Mutations in a nanobody designed against a bacterial DUF1801 domain-containing protein

Target sequence: MSPAPQPHIPEVEAWFATTGDREPDLRAVDALIREHAPHLRPAMSGDMIGYGLIDYRPRSAKETRQLPILSLANQKRHMSLYACAVIDGEYVAELYADRLGSVSCGKSCIRFTRADRLDQAGLAEMLATIDERYARGDTLYG

Starting nanobody, numbered sequentially along the chain: QVQLQESGGGLVQAGGSLRLSCAASGSIDSDQRVGWYRQAPGKQREFVAISKGDTPGYAGSVKGRFTISRDNAKNTVYLQMNSLEPEDTAVYYCNVSDGMFSYWGQGTQVTVSA

Predicted starting complex, target first:
Amino acid sequence: MSPAPQPHIPEVEAWFATTGDREPDLRAVDALIREHAPHLRPAMSGDMIGYGLIDYRPRSAKETRQLPILSLANQKRHMSLYACAVIDGEYVAELYADRLGSVSCGKSCIRFTRADRLDQAGLAEMLATIDERYARGDTLYG
Amino acid sequence: QVQLQESGGGLVQAGGSLRLSCAASGSIDSDQRVGWYRQAPGKQREFVAISKGDTPGYAGSVKGRFTISRDNAKNTVYLQMNSLEPEDTAVYYCNVSDGMFSYWGQGTQVTVSA
């Protein structure tokens, strides 16, 4: 018997409730993230679901901040998956840009209007790559 | 930077009602998430209610009893609390979030007596 997916904490569940018609798409992407990047624990980060908090010190700052490695956002014109991970000097989303489906891809942002426009295999591979590097303690930010 | 100030807290008997208000120093856009959180003594802050656009979400323990609303023309967020129970006793905090940014109020005390 396959176990049912574990529900999110109440705040994240309530966030999904505010997403209206996009809820099925956002839940589909969330499920892929949780399946393929299980070490990146979800939590609310502002008005986004953040996955995997890491310590980060911007070059111009003297103090460390905590930022999520991945963020799932519901925005006016589209949904976004932010992937702030940098591997070998390149944003991972840029490395995978031609394998993510019929979506708009920037350096660290994957914009989509429907989950079925994403290439699940390419996205799953990107997520697993990020998760593996995180789990072994690699530096993932630029 | 948005500053938030809660009001409307107080002492109320179980079964009673209170309406909390949260005044913002700047404009609140309908796309910004507004919310209410609470913290009882010795406990971590917990989620109560959020709203973005016209769609709210609630913690299970308050669903059906509490209603979040906003008046963007007045830059004010509200929490209507009905059928109050002693376990609702806490400091209630207003929150506005936009992207990764969150702004918090100072809190207002709600005490529900048996």

Nothing was assayed; all structures and effects on binding were computed.

(1) Against the target, K52->G made for a far worse predicted binder than the starting design. From CDR2, K52 had packed against target D47, formed a salt bridge with it and hydrogen-bonded to the backbone of target N74. Glycine could supply none of these contacts, and the mutant could not be placed reliably on the target.

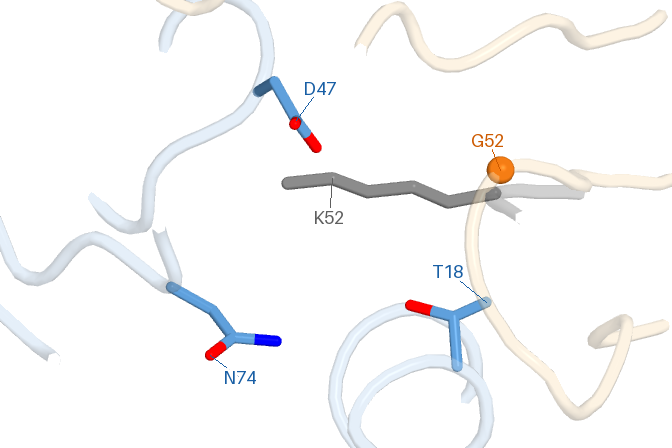
K52->G laid onto the earlier design's pose near target T18, D47 and N74, with the old side chain gray, the new one orange and target residues blue. The close-ups each come from a single predicted structure, whose polar contacts are dashed; the discussion ignores those that don't recur across predictions.

(2) The pair D31->F and Y58->F severely impaired predicted binding. D31 in CDR1 had rested against target K76, where a negative charge was plausibly welcome, while Y58 in CDR2 had only grazed target A14. No dependable binding mode emerged, and the two mutations were not tested separately.

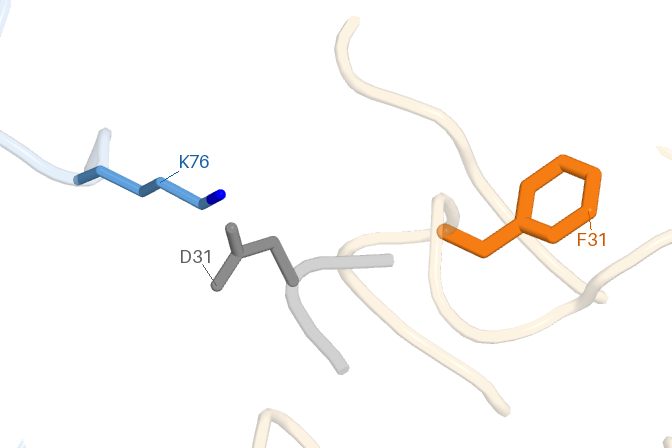
D31->F laid onto the earlier design's pose, beside target K76.

(3) Mutant S97->R showed a large loss in predicted affinity. The small CDR3 serine had fitted against target loop residues G46 and D47. Despite the acidic neighbor, arginine left the mutant without a credible pose, perhaps because there was too little room for it.

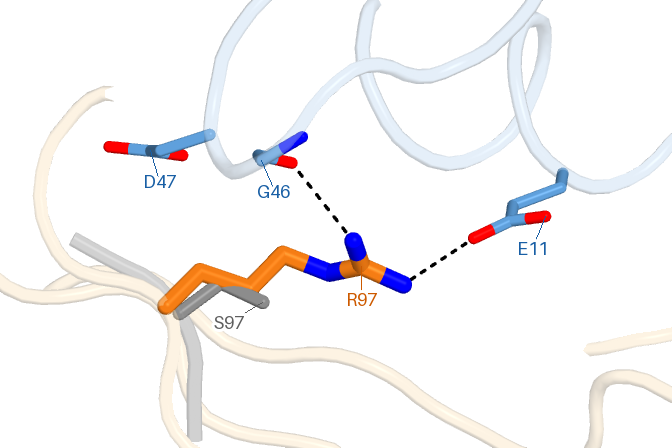
S97->R with target E11, G46 and D47.

(4) Together, D98->E and M100->F in CDR3 made for a better predicted binder. D98 had made no lasting contact, and the longer glutamate just reached target D47. M100 had brushed target S45, G46, M48 and L67, whereas phenylalanine packed against target M48 and Y82. A rigid ring plausibly suited these hydrophobic side chains, although neither mutation was isolated. Both were carried forward in what became the current lead.

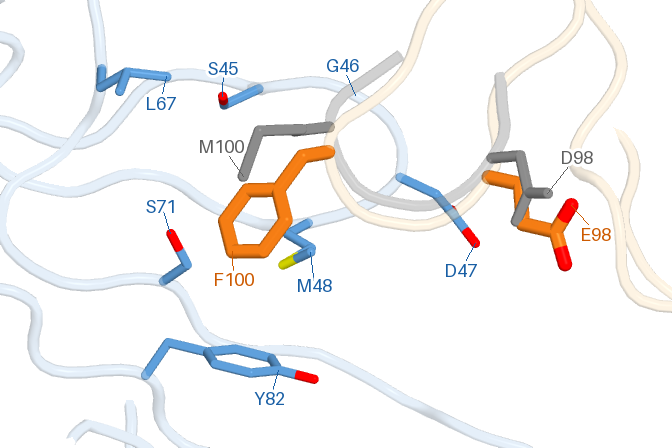
M100->F and D98->E, with target residues including D47, M48 and Y82.

(5) Combining I50->V and P56->Y in CDR2 impaired modelled binding relative to the current lead. I50 had packed on A14, W15 and T18 of a target helix; valine, one carbon smaller, kept only a light contact with A14. Tyrosine lost the proline's faint contacts with target A17 and T18. Binder K52 gained packing on target T18, but the hydrogen bonds from binder R33 and K52 to the backbones of target G46 and N74, respectively, disappeared. Poorer helix packing was a plausible cause, though the pair left this unresolved.

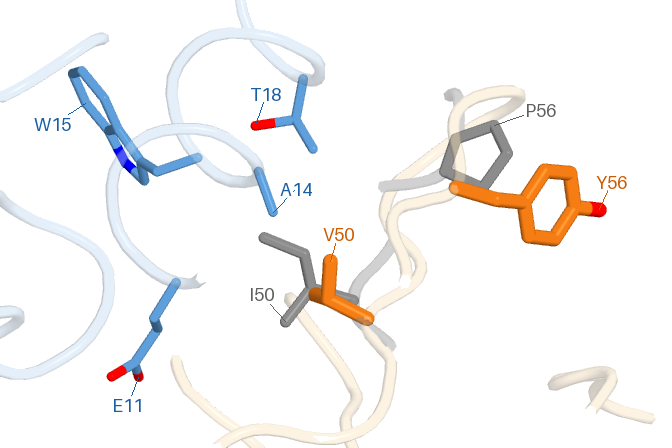
I50->V and P56->Y with target E11, A14, W15 and T18.

(6) Mutant K52->S showed a loss in predicted affinity. The short serine only skimmed target T18, giving up the lysine's contacts with target D47 and N74. An extra hydrogen bond from the binder's G99 backbone to target D47 did not compensate. As with glycine, the position seemed to need more reach.

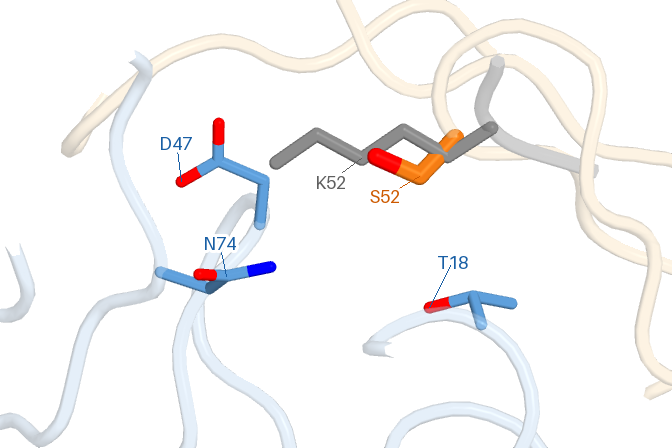
K52->S with target T18, D47 and N74.

(7) Against the target, R33->F with K52->N gave a much poorer predicted binder. R33 in CDR1 had formed a salt bridge with target E11, hydrogen-bonded to the backbone of target G46 and packed on target D47. The mutant lacked both this arginine and the lysine that reached target N74, and its pose was too uncertain to interpret. Neither mutation could be blamed individually.

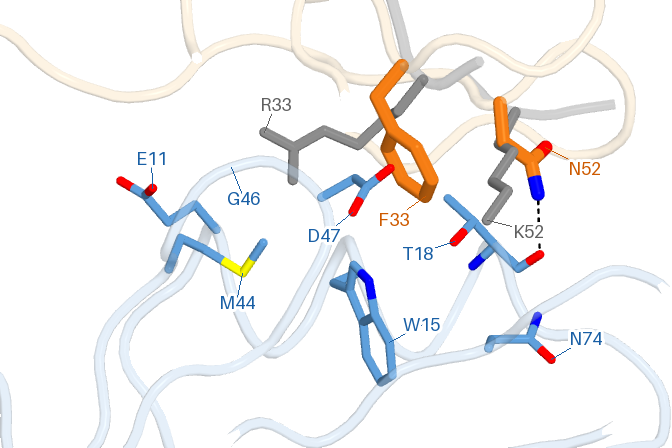
R33->F and K52->N, with target residues including E11, G46, D47 and N74.

(8) R33->W impaired predicted binding. Tryptophan packed on target W15 and D47 but lost the arginine's salt bridge and hydrogen bond. Binder K52 stopped packing on target D47, while binder F100 gained contact with target P68. These shifts suggested that the bulky ring was accommodated at some cost to the surrounding fit.

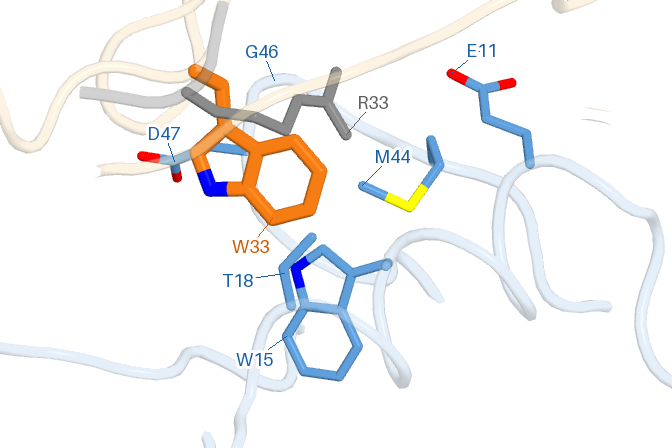
R33->W, with target residues including E11, W15, G46 and D47.

(9) Mutant T55->V showed essentially no change in predicted affinity and was not retained. This CDR2 position packed on target T18 with either side chain. Valine resembles threonine in shape but lacks the hydroxyl, so that group appeared to contribute little.

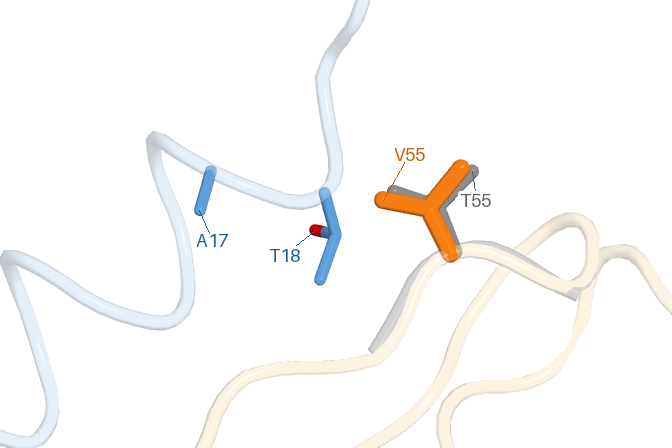
T55->V with target A17 and T18.

(10) K52->T made for a far worse binder in the model. Like serine, threonine made only glancing contact with target T18 and none with target D47 or N74, and the extra bond from binder G99 to target D47 reappeared. Insufficient reach again fitted the result, but the contacts did not explain why threonine fared worse than serine.

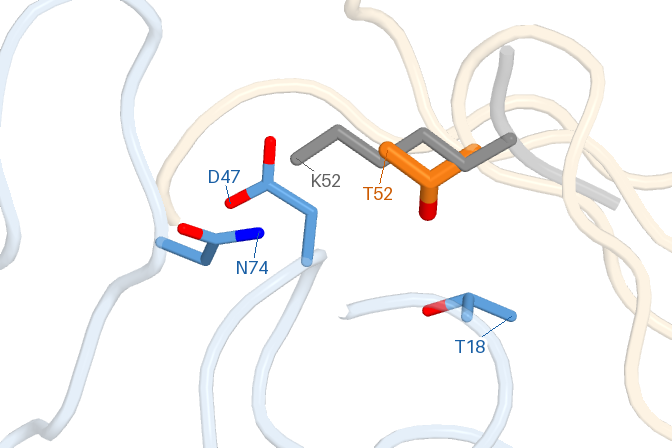
K52->T with target T18, D47 and N74.

(11) The combination of R33->Y and K52->T sharply impaired predicted binding, and no trustworthy pose was obtained. It removed the side chains that had bonded to target E11, G46, D47 and N74. Because K52->T alone had already been very damaging, the result said little about tyrosine, except that it offered no rescue.

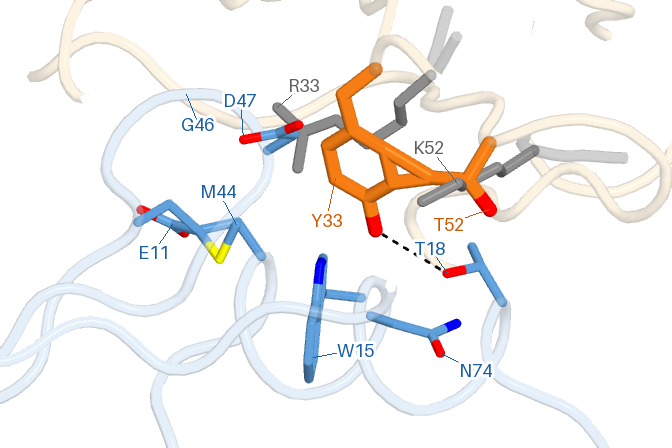
R33->Y and K52->T, with target residues including E11, G46, D47 and N74.

(12) The double mutant P56->E, G99->F showed a loss in computed affinity. Glutamate in CDR2 gave up the proline's light contacts with target A17 and T18. Phenylalanine in CDR3 preserved the glycine's main-chain hydrogen bond with target D47 and added packing on target Q75. Binder K52 also met target T18, but binder I50 lost target W15 and T18, and binder R33 lost its bond to target G46. As in mutant 5, the decline accompanied reduced helix packing at position 50, though which mutation caused it was unclear.

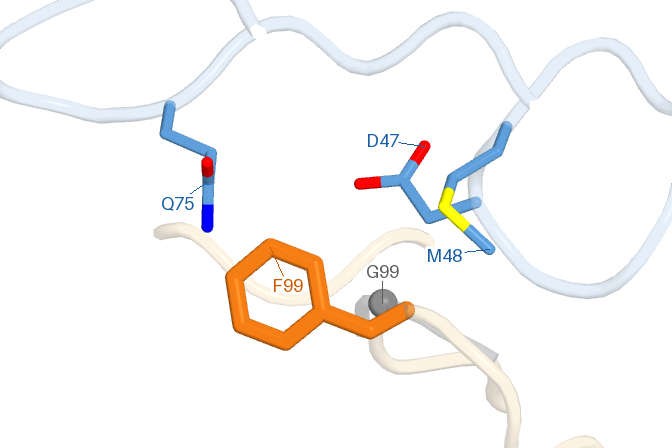
G99->F with target D47, M48 and Q75.

(13) Against the target, R33->L made for a better predicted binder. Leucine kept the packing on target D47 while giving up the salt bridge to target E11 and the hydrogen bond to target G46. Binder K52 lost its packing and salt bridge with target D47 but still bonded to target N74, and the binder's G99 backbone gained the extra hydrogen bond to D47. The contacts did not fully explain the gain, since that bond had also appeared in poorer mutants. A compact hydrophobic side chain may simply have fitted better than arginine or tryptophan. This mutant became the current lead.

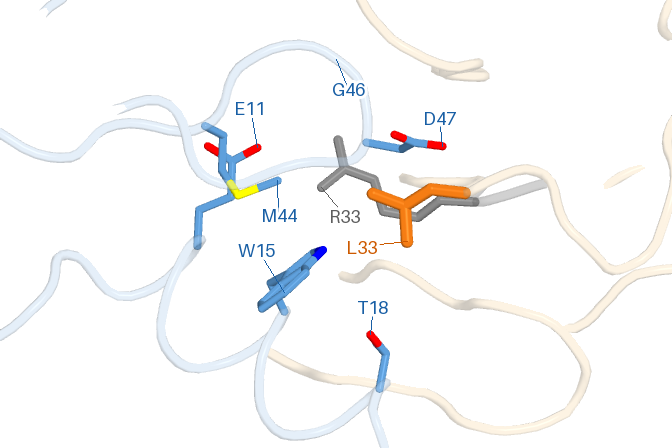
R33->L, with target residues including E11, W15, G46 and D47.

(14) Pairing P56->Y with Y58->Q in CDR2 scarcely moved predicted binding, and neither mutation was kept. Position 56 still grazed target A17 and T18, and position 58 still grazed target A14, consistent with both lying at the edge of the interface. Binder T55 gained a hydrogen bond to the backbone of target T18 without evident benefit. This tolerance pointed tentatively to I50->V in mutant 5 and D31->F in mutant 2, although the backgrounds and accompanying substitutions differed.

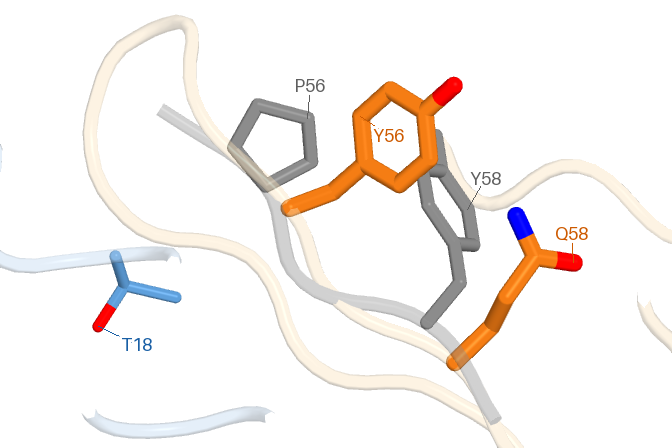
P56->Y and Y58->Q with target T18.

(15) The double mutant S51->R, G57->S showed about the same predicted affinity as the current lead, which was kept. In CDR2, arginine lost the serine's faint contact with target T18 and found no stable partner. At position 57, serine packed on target A14, where glycine had skimmed A14, A17 and T18. These small changes may have been unimportant or may have offset each other.

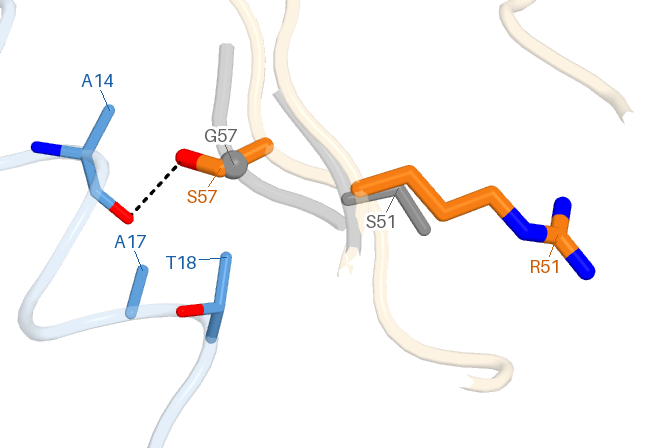
G57->S and S51->R with target A14, A17 and T18.

(16) T55->R in CDR2 with F101->L in CDR3 made for a better predicted binder. Arginine preserved the threonine's packing on target T18 and extended it to G20 in the adjoining target loop, with no salt bridge. Position 101 only brushed target G46, before and after. Since valine at position 55 had been neutral, added reach was a plausible explanation, but a contribution from leucine could not be excluded. Both mutations were retained.

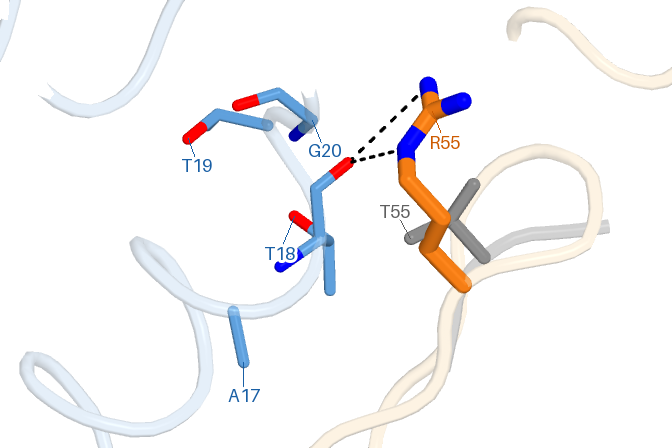
T55->R with target A17, T18, T19 and G20.

Mutant 16 was the best design overall, carrying R33->L, T55->R, D98->E, M100->F and F101->L. It was predicted to bind far better than the starting nanobody, with a confidently modelled interface.

Final sequence: QVQLQESGGGLVQAGGSLRLSCAASGSIDSDQLVGWYRQAPGKQREFVAISKGDRPGYAGSVKGRFTISRDNAKNTVYLQMNSLEPEDTAVYYCNVSEGFLSYWGQGTQVTVSA

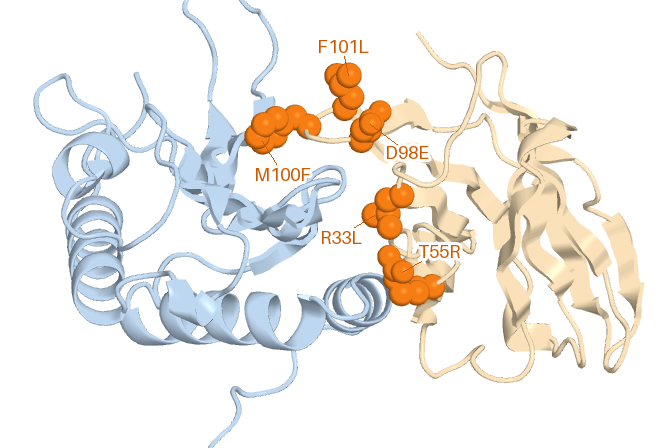
The final complex, with the target pale blue, the binder pale orange and side chains that differ from the start shown as orange spheres.

Overall, the predictions favored a binder that covered the target's helix and the loop around D47. On the helix, binder I50 packed on target A14, W15 and T18, and designs that lost part of this contact fared worse. Framework Y37 hydrogen-bonded to target E11, and framework F47 packed on target P10, E11 and A14; neither was varied. At the loop, the model preferred leucine at binder position 33 and serine over arginine at 97, while the G99 backbone bonded to target D47. Binder position 52 called for the long lysine, whose hydrogen bond to target N74 persisted after its salt bridge was lost. A ring at binder position 100 against target M48 and a long side chain at 55 reaching target G20 were also favored, each as part of a pair.

The predictions argued against shortening binder K52, placing tryptophan at 33 or arginine at 97, and, less certainly, trimming I50 or putting a ring at 31 or 99. They gave little reason to add positive charge merely because the target offered E11 and D47, since the best design formed a salt bridge with neither.